Client: The target is a DUF1795 domain-containing protein from Enterobacteriaceae.

Target sequence: MPDYHFNEGQLTLPASGRDCTTHVLRLPELQAVLTISRDTLSGATALEDYVTAQIEKIKRDARHVQIPEPQFTDMKNGKRVCQFSCQAEISGLVHYQQQHIILSGKSLLALAWTLGHPFTEQDHQTWQNILASFVPRETVTE

Starting minibinder: ISEDLRPYYEAIEDATRLRDMLRIFEKVIERQRRREAEEASEEEIRRNGHDVVLMFAVAMNKALRSPN

Structure prediction before any mutation:
Amino acid sequence: MPDYHFNEGQLTLPASGRDCTTHVLRLPELQAVLTISRDTLSGATALEDYVTAQIEKIKRDARHVQIPEPQFTDMKNGKRVCQFSCQAEISGLVHYQQQHIILSGKSLLALAWTLGHPFTEQDHQTWQNILASFVPRETVTE
Amino acid sequence: ISEDLRPYYEAIEDATRLRDMLRIFEKVIERQRRREAEEASEEEIRRNGHDVVLMFAVAMNKALRSPN
Repeated sequence: MPDYHFNEGQLTLPASGRDCTTHVLRLPELQAVLTISRDTLSGATALEDYVTAQIEKIKRDARHVQIPEPQFTDMKNGKRVCQFSCQAEISGLVHYQQQHIILSGKSLLALAWTLGHPFTEQDHQTWQNILASFVPRETVTE
Repeated sequence: ISEDLRPYYEAIEDATRLRDMLRIFEKVIERQRRREAEEASEEEIRRNGHDVVLMFAVAMNKALRSPN
């Protein structure tokens, strides 16, 4: 029986599920929004295929979007990371987003930092500090 | 989220295609620009700007999760 863990605790479920939950955190002092999304890849889907499909969906539906080539990194612990940026103009306003996607086995965690202004050098540093602070939660084994 | 923006936020949450979410978002931007021109305190401009960023982040996140 799989356990489902979240901030408030855990539940025992009668079957495995695909966790598609999202955290949305408003940071008004920084005029920023952090989103943290979860997904599970099928056994045949590579991270590159997943990211390409997401980018193609965005480009198809959003006319004034710029998404430079995503960058992929293999980590020593078997994790894979994808980073890409997105710039979207809608009705004359431009929104800027940085995406950082971590794949561990088949479990996907996508973190996005969204601003209503172009990222300054300090904004990039703030984002990198946030990412560097990530400490995965371990399963309780007692 | 601002009370005058709540119906737009709910419409984005109900939409299934990114194109439809973006159409709603366009209306939000147009409404916020008119409101800023009428009542442009610095605090209101900053709050409204943050609400717009929030709605964009939610729409983009939903698009990343949606099939097709």

Consultant: All the structures and outcomes here are computed predictions, untested by experiment.

Client: Up, down or flat: how does the binder mutation N68E affect binding?

Consultant: Flat, by prediction. N68, at the end of the binder's tail, only grazes target K57 and R60. Glutamate rests against K57, and binder R65 picks up target S37, but with no clear benefit, so N68 stays.

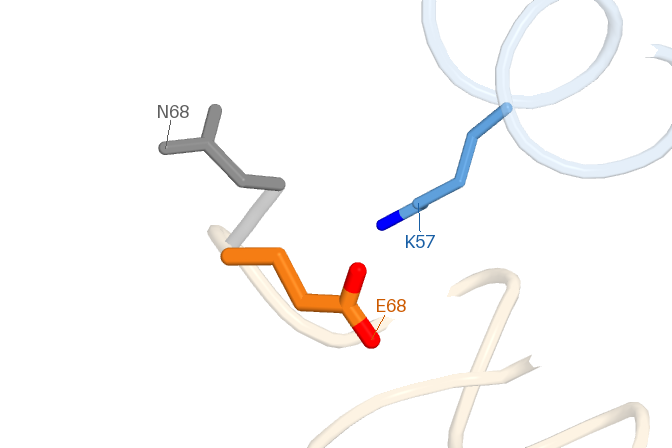
N68E beside target K57, with the old side chain gray, the new one orange and the target's residues blue. Each close-up shows one of several predicted models, with close polar atoms joined by dashes; the description keeps to bonds found in a majority of the models.

Client: Is F56S likely to hurt the interaction?

Consultant: Yes, it is predicted to hurt badly. F56, in helix 3, lies against target A88, I90, H95 and T114. Small, polar serine probably cannot cover that largely nonpolar patch, and the mutant has no reliable placement on the target.

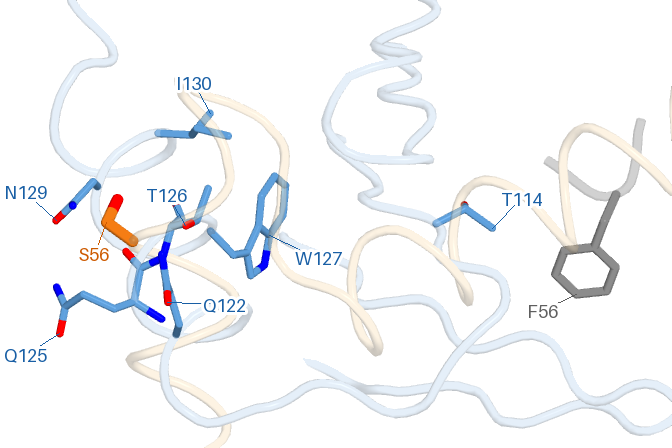
F56S laid onto the earlier design's pose, with target residues including T114, Q122 and W127.

Client: If we introduce R19A, should we expect the binder to improve?

Consultant: No, expect no meaningful change. R19, in helix 2, forms a salt bridge with target D61, which alanine hardly reaches. Binder R65 again meets target S37. The bridge appears dispensable here, but the mutation is not kept.

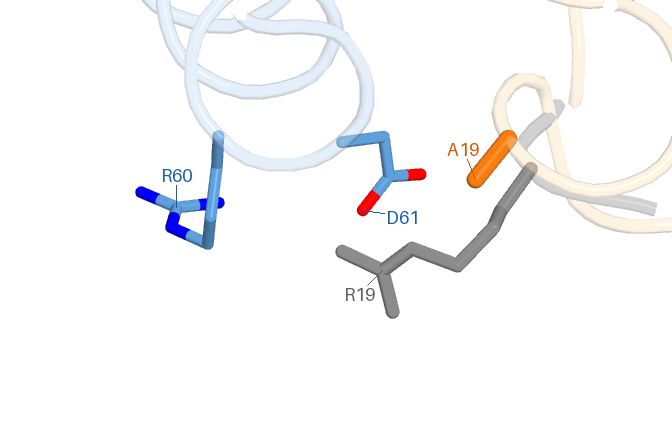
R19A with target R60 and D61.

Client: Following I29V, how does the binder compare with the best design so far?

Consultant: It is predicted to bind comparably, so I29 remains. Either branched side chain reaches from helix 2 to target I90, S91 and L93, suggesting that a slight trim is tolerated. Elsewhere, binder F56 loses target I90 while binder R65 gains target S37.

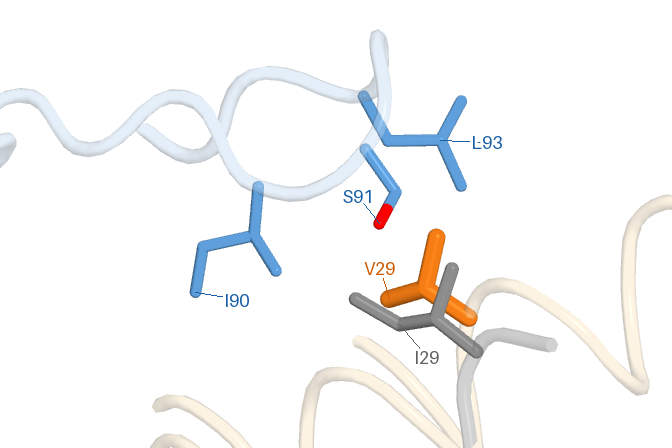
I29V with target I90, S91 and L93.

Client: In what direction, if any, would V52D move binding?

Consultant: Downward, in the predictions. V52, in helix 3, only brushes target H95, yet the mutant finds no convincing pose. So light a contact explains little, though a charge may be costly at a partly sheltered position.

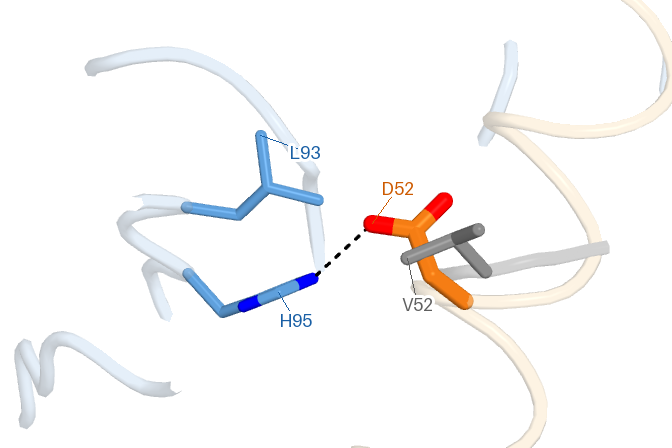
V52D with target L93 and H95.

Client: Is binding up, down or flat with R19Y?

Consultant: Down, as modelled. Tyrosine cannot make arginine's salt bridge to target D61, and the binder's placement becomes uncertain. Since alanine gives up that bridge harmlessly, the bulky ring is the likelier problem.

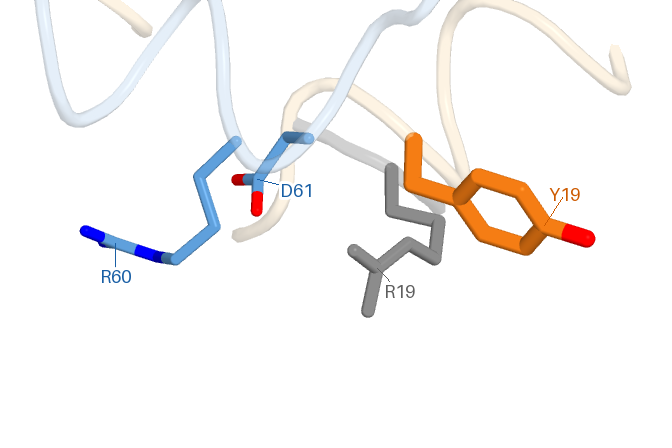
R19Y with target R60 and D61.

Client: Would L54T be likely to harm the interaction?

Consultant: No, it is predicted to help. L54, in helix 3, sits against target R26 and V33. Threonine keeps both contacts and adds a hydrogen bond to R26, so its hydroxyl may suit this border between charged and nonpolar surface. Binder R46 also gains hydrogen bonds to the backbone of target P28 and E29, and binder R65 touches target S37. L54T is carried forward.

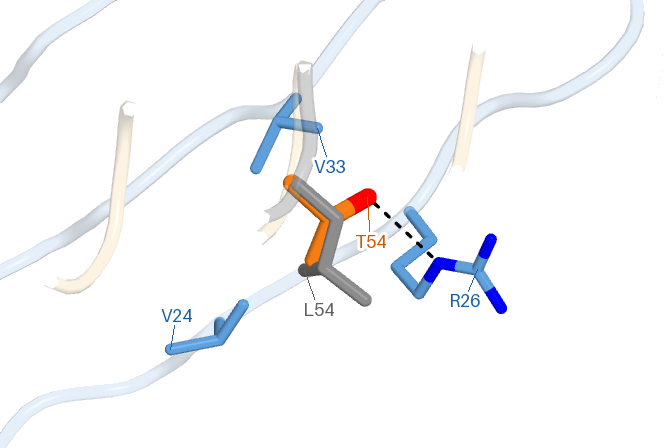
L54T with target V24, R26 and V33.

Client: Should we expect an improvement from adding F25I?

Consultant: Yes, a large one is expected. F25, in helix 2, contacts target I90 and H95, whereas isoleucine keeps only I90. The backbone of binder R19 also gains a hydrogen bond to target D61. A smaller hydrophobic side chain may let the helix settle better, although the contacts hardly account for the size of the gain. F25I joins L54T.

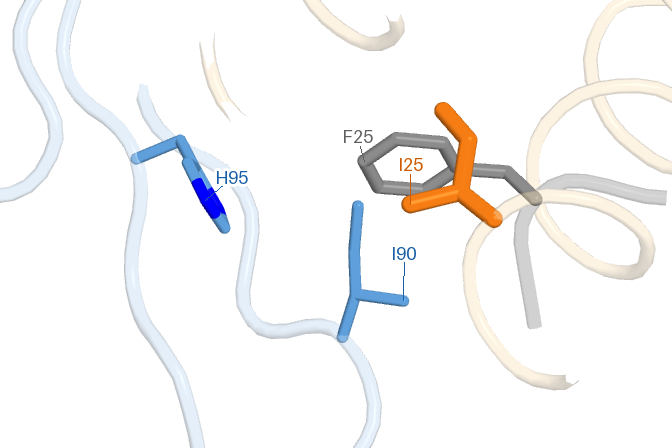
F25I with target I90 and H95.

Client: How does the R33M mutant compare with the best design so far?

Consultant: Its predicted binding is far worse. R33, in helix 2, donates a hydrogen bond to the backbone of target S91. Methionine has length but no side-chain donor, and no dependable pose emerges. The arginine plausibly fastens this helix to the target's loop.

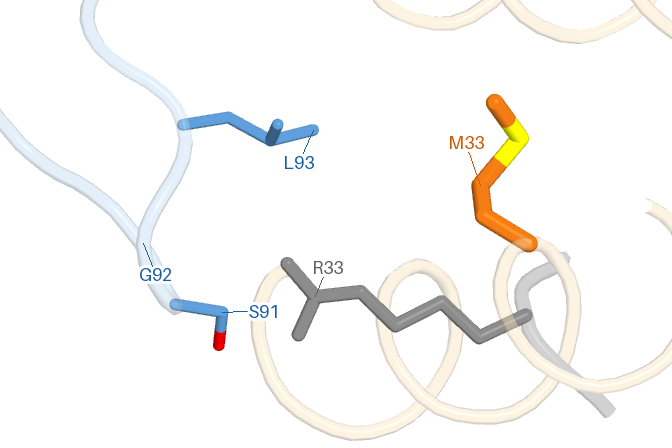
R33M laid onto the earlier design's pose, with target S91, G92 and L93.

Client: Which way, if any, would D51N shift binding?

Consultant: Sharply downward, by prediction. D51, in helix 3, makes a salt bridge with target R26, and with asparagine the binder cannot be placed confidently. The two side chains are nearly the same size, which points to the negative charge as the important feature.

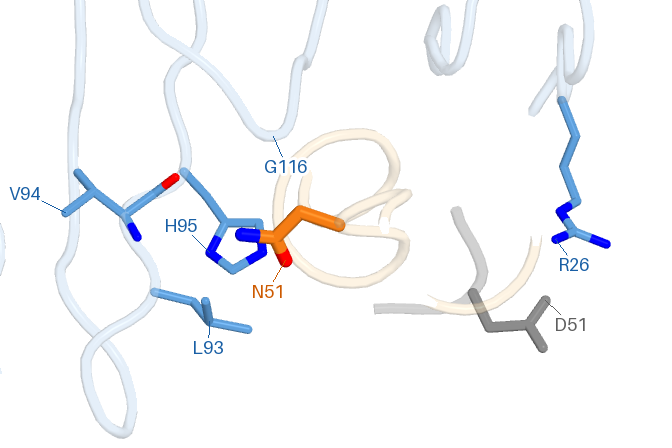
D51N laid onto the earlier design's pose, with target residues including R26, H95 and G116.

Client: Up, down or flat for Y9L?

Consultant: Far down, as computed. Y9, in helix 1, has only a glancing contact with target R26, yet the leucine mutant lacks a trustworthy pose. The contacts do not explain this; the tyrosine might support the binder's own fold.

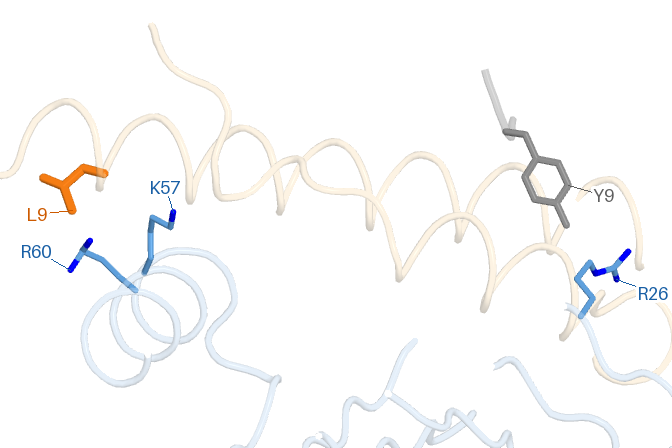
Y9L laid onto the earlier design's pose, with target R26, K57 and R60.

Client: Is N61D likely to weaken the interaction?

Consultant: No, it is expected to strengthen it. Binder N61, in helix 3, hydrogen-bonds to T22 and S37 on the target's strands. Aspartate preserves those bonds and nestles against T22, perhaps because a carboxylate is a better acceptor for their hydroxyls. Elsewhere, binder R46 hydrogen-bonds to target Q31, binder A63 meets target I58, and the backbone of binder L64 bonds to target Q54. N61D is kept.

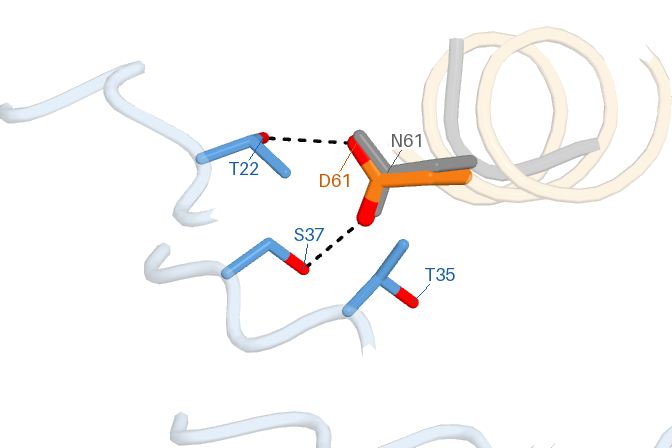
N61D with target T22, T35 and S37.

Client: If we introduce F56W, should the binder improve?

Consultant: No, expect a steep decline. Tryptophan touches the same target residues as phenylalanine, but other contacts shift. Binder L18 moves from target A62 to D61, and binder L22 gains target A62 and I90. Binder R46 loses its bond to target E29, and binder A63 loses target I58. The larger ring may nudge the helices out of position. Taken with serine, this suggests a site sized for phenylalanine.

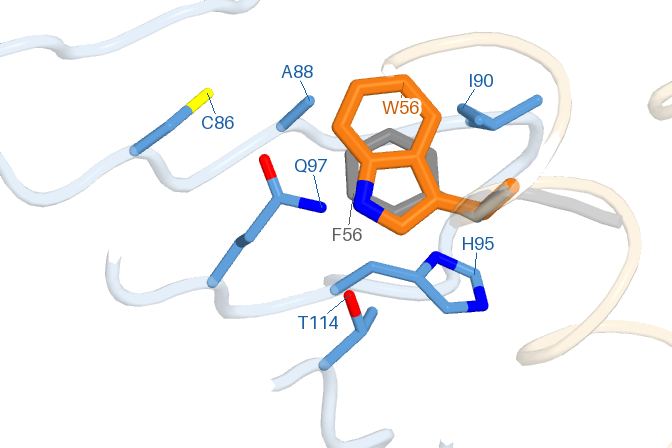
F56W with target C86, A88, I90, H95, Q97 and T114.

Client: After S66T, how does binding compare with the best design so far?

Consultant: It is comparable in the predictions. S66, in the tail, only skims target Q54 and K57 in that design, while threonine hydrogen-bonds to both through its backbone. Such bonds need no particular side chain, which may be why the extra methyl adds little. S66 stays.

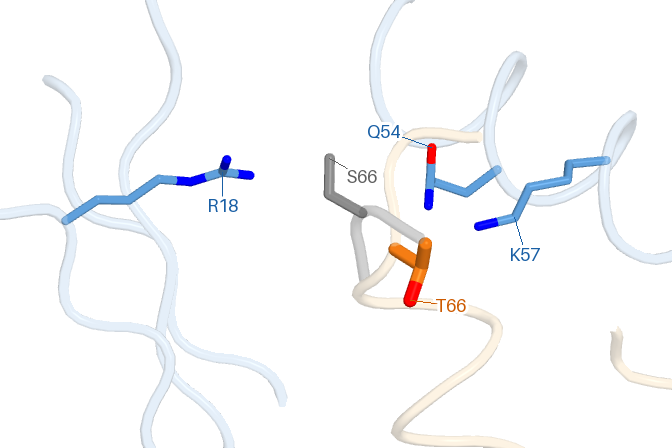
S66T with target R18, Q54 and K57.

Client: In what direction, if any, does E39G move binding?

Consultant: Upward, as modelled. Position 39 lies in a binder loop, and neither residue has a lasting contact with the target. Elsewhere, binder I1 reaches target R26, binder R65 switches its hydrogen bond from target T22 to Q99, and binder A63 loses target I58. The effect is presumably indirect, with glycine perhaps easing the turn between helices 2 and 3. E39G is carried forward.

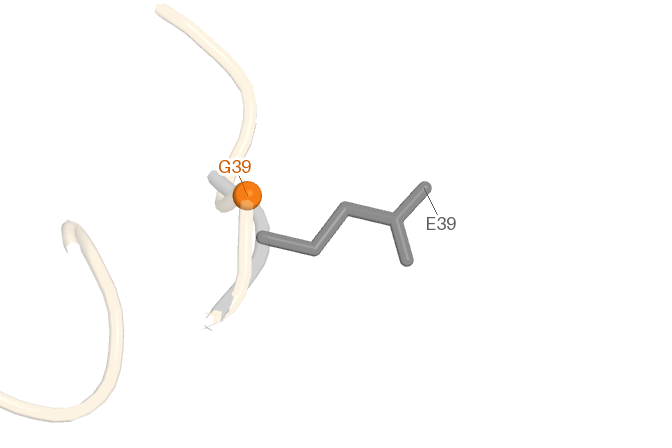
E39G, with no target residue near enough to be drawn.

Client: Does A63V leave binding up, down or flat?

Consultant: Flat, by prediction, so A63 stays. Both residues hydrogen-bond from the backbone of helix 3 to target K57, and valine adds packing against K57 and I58. However, binder L64 trades target Q99 for Q54, and binder R65 loses its bond to Q99, so gains and losses may cancel.

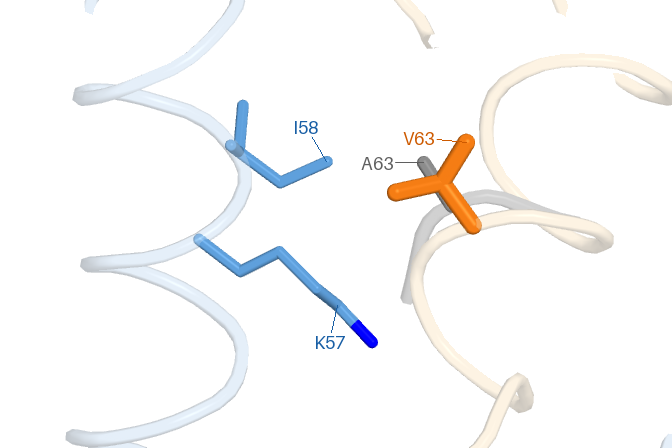
A63V with target K57 and I58.

Client: Which design is best overall?

Consultant: The one carrying F25I/E39G/L54T/N61D. It ranks far above the start in predicted binding, and its interface is modelled with confidence.

Its sequence is: ISEDLRPYYEAIEDATRLRDMLRIIEKVIERQRRREAEGASEEEIRRNGHDVVTMFAVAMDKALRSPN

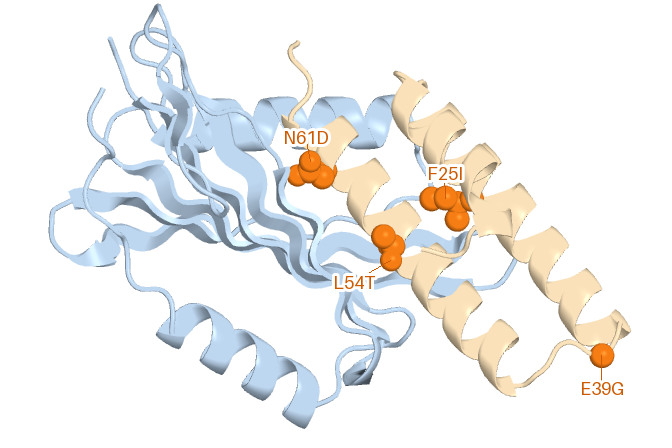
The whole final complex, with the target pale blue, the binder pale orange and the side chains that differ from the start as orange spheres.

Client: What does this target want from a binder?

Consultant: The predictions favor a closely fitted hydrophobic center. Binder F56 covers target A88, I90, H95 and T114, while the branched I25 and I29 of helix 2 gather around target I90, with valine also tolerated at 29. Binder V53, A57 and V58 lie on the target's strands, though no mutant probes them.

Around that center, they favor matched polar groups on the binder: arginine at 33 for the backbone of target S91, aspartate at 51 and threonine at 54 for target R26, and aspartate at 61 for target T22 and S37. Glycine is preferred to glutamate at loop position 39.

They argue against serine or tryptophan at binder position 56, tyrosine at 19, aspartate at 52, leucine at 9, and removing the donor at 33 or the charge at 51. Extra contacts at 63, 66 and 68 bring no clear predicted gain, so fit and chemistry appear to matter more than simply touching more of the target.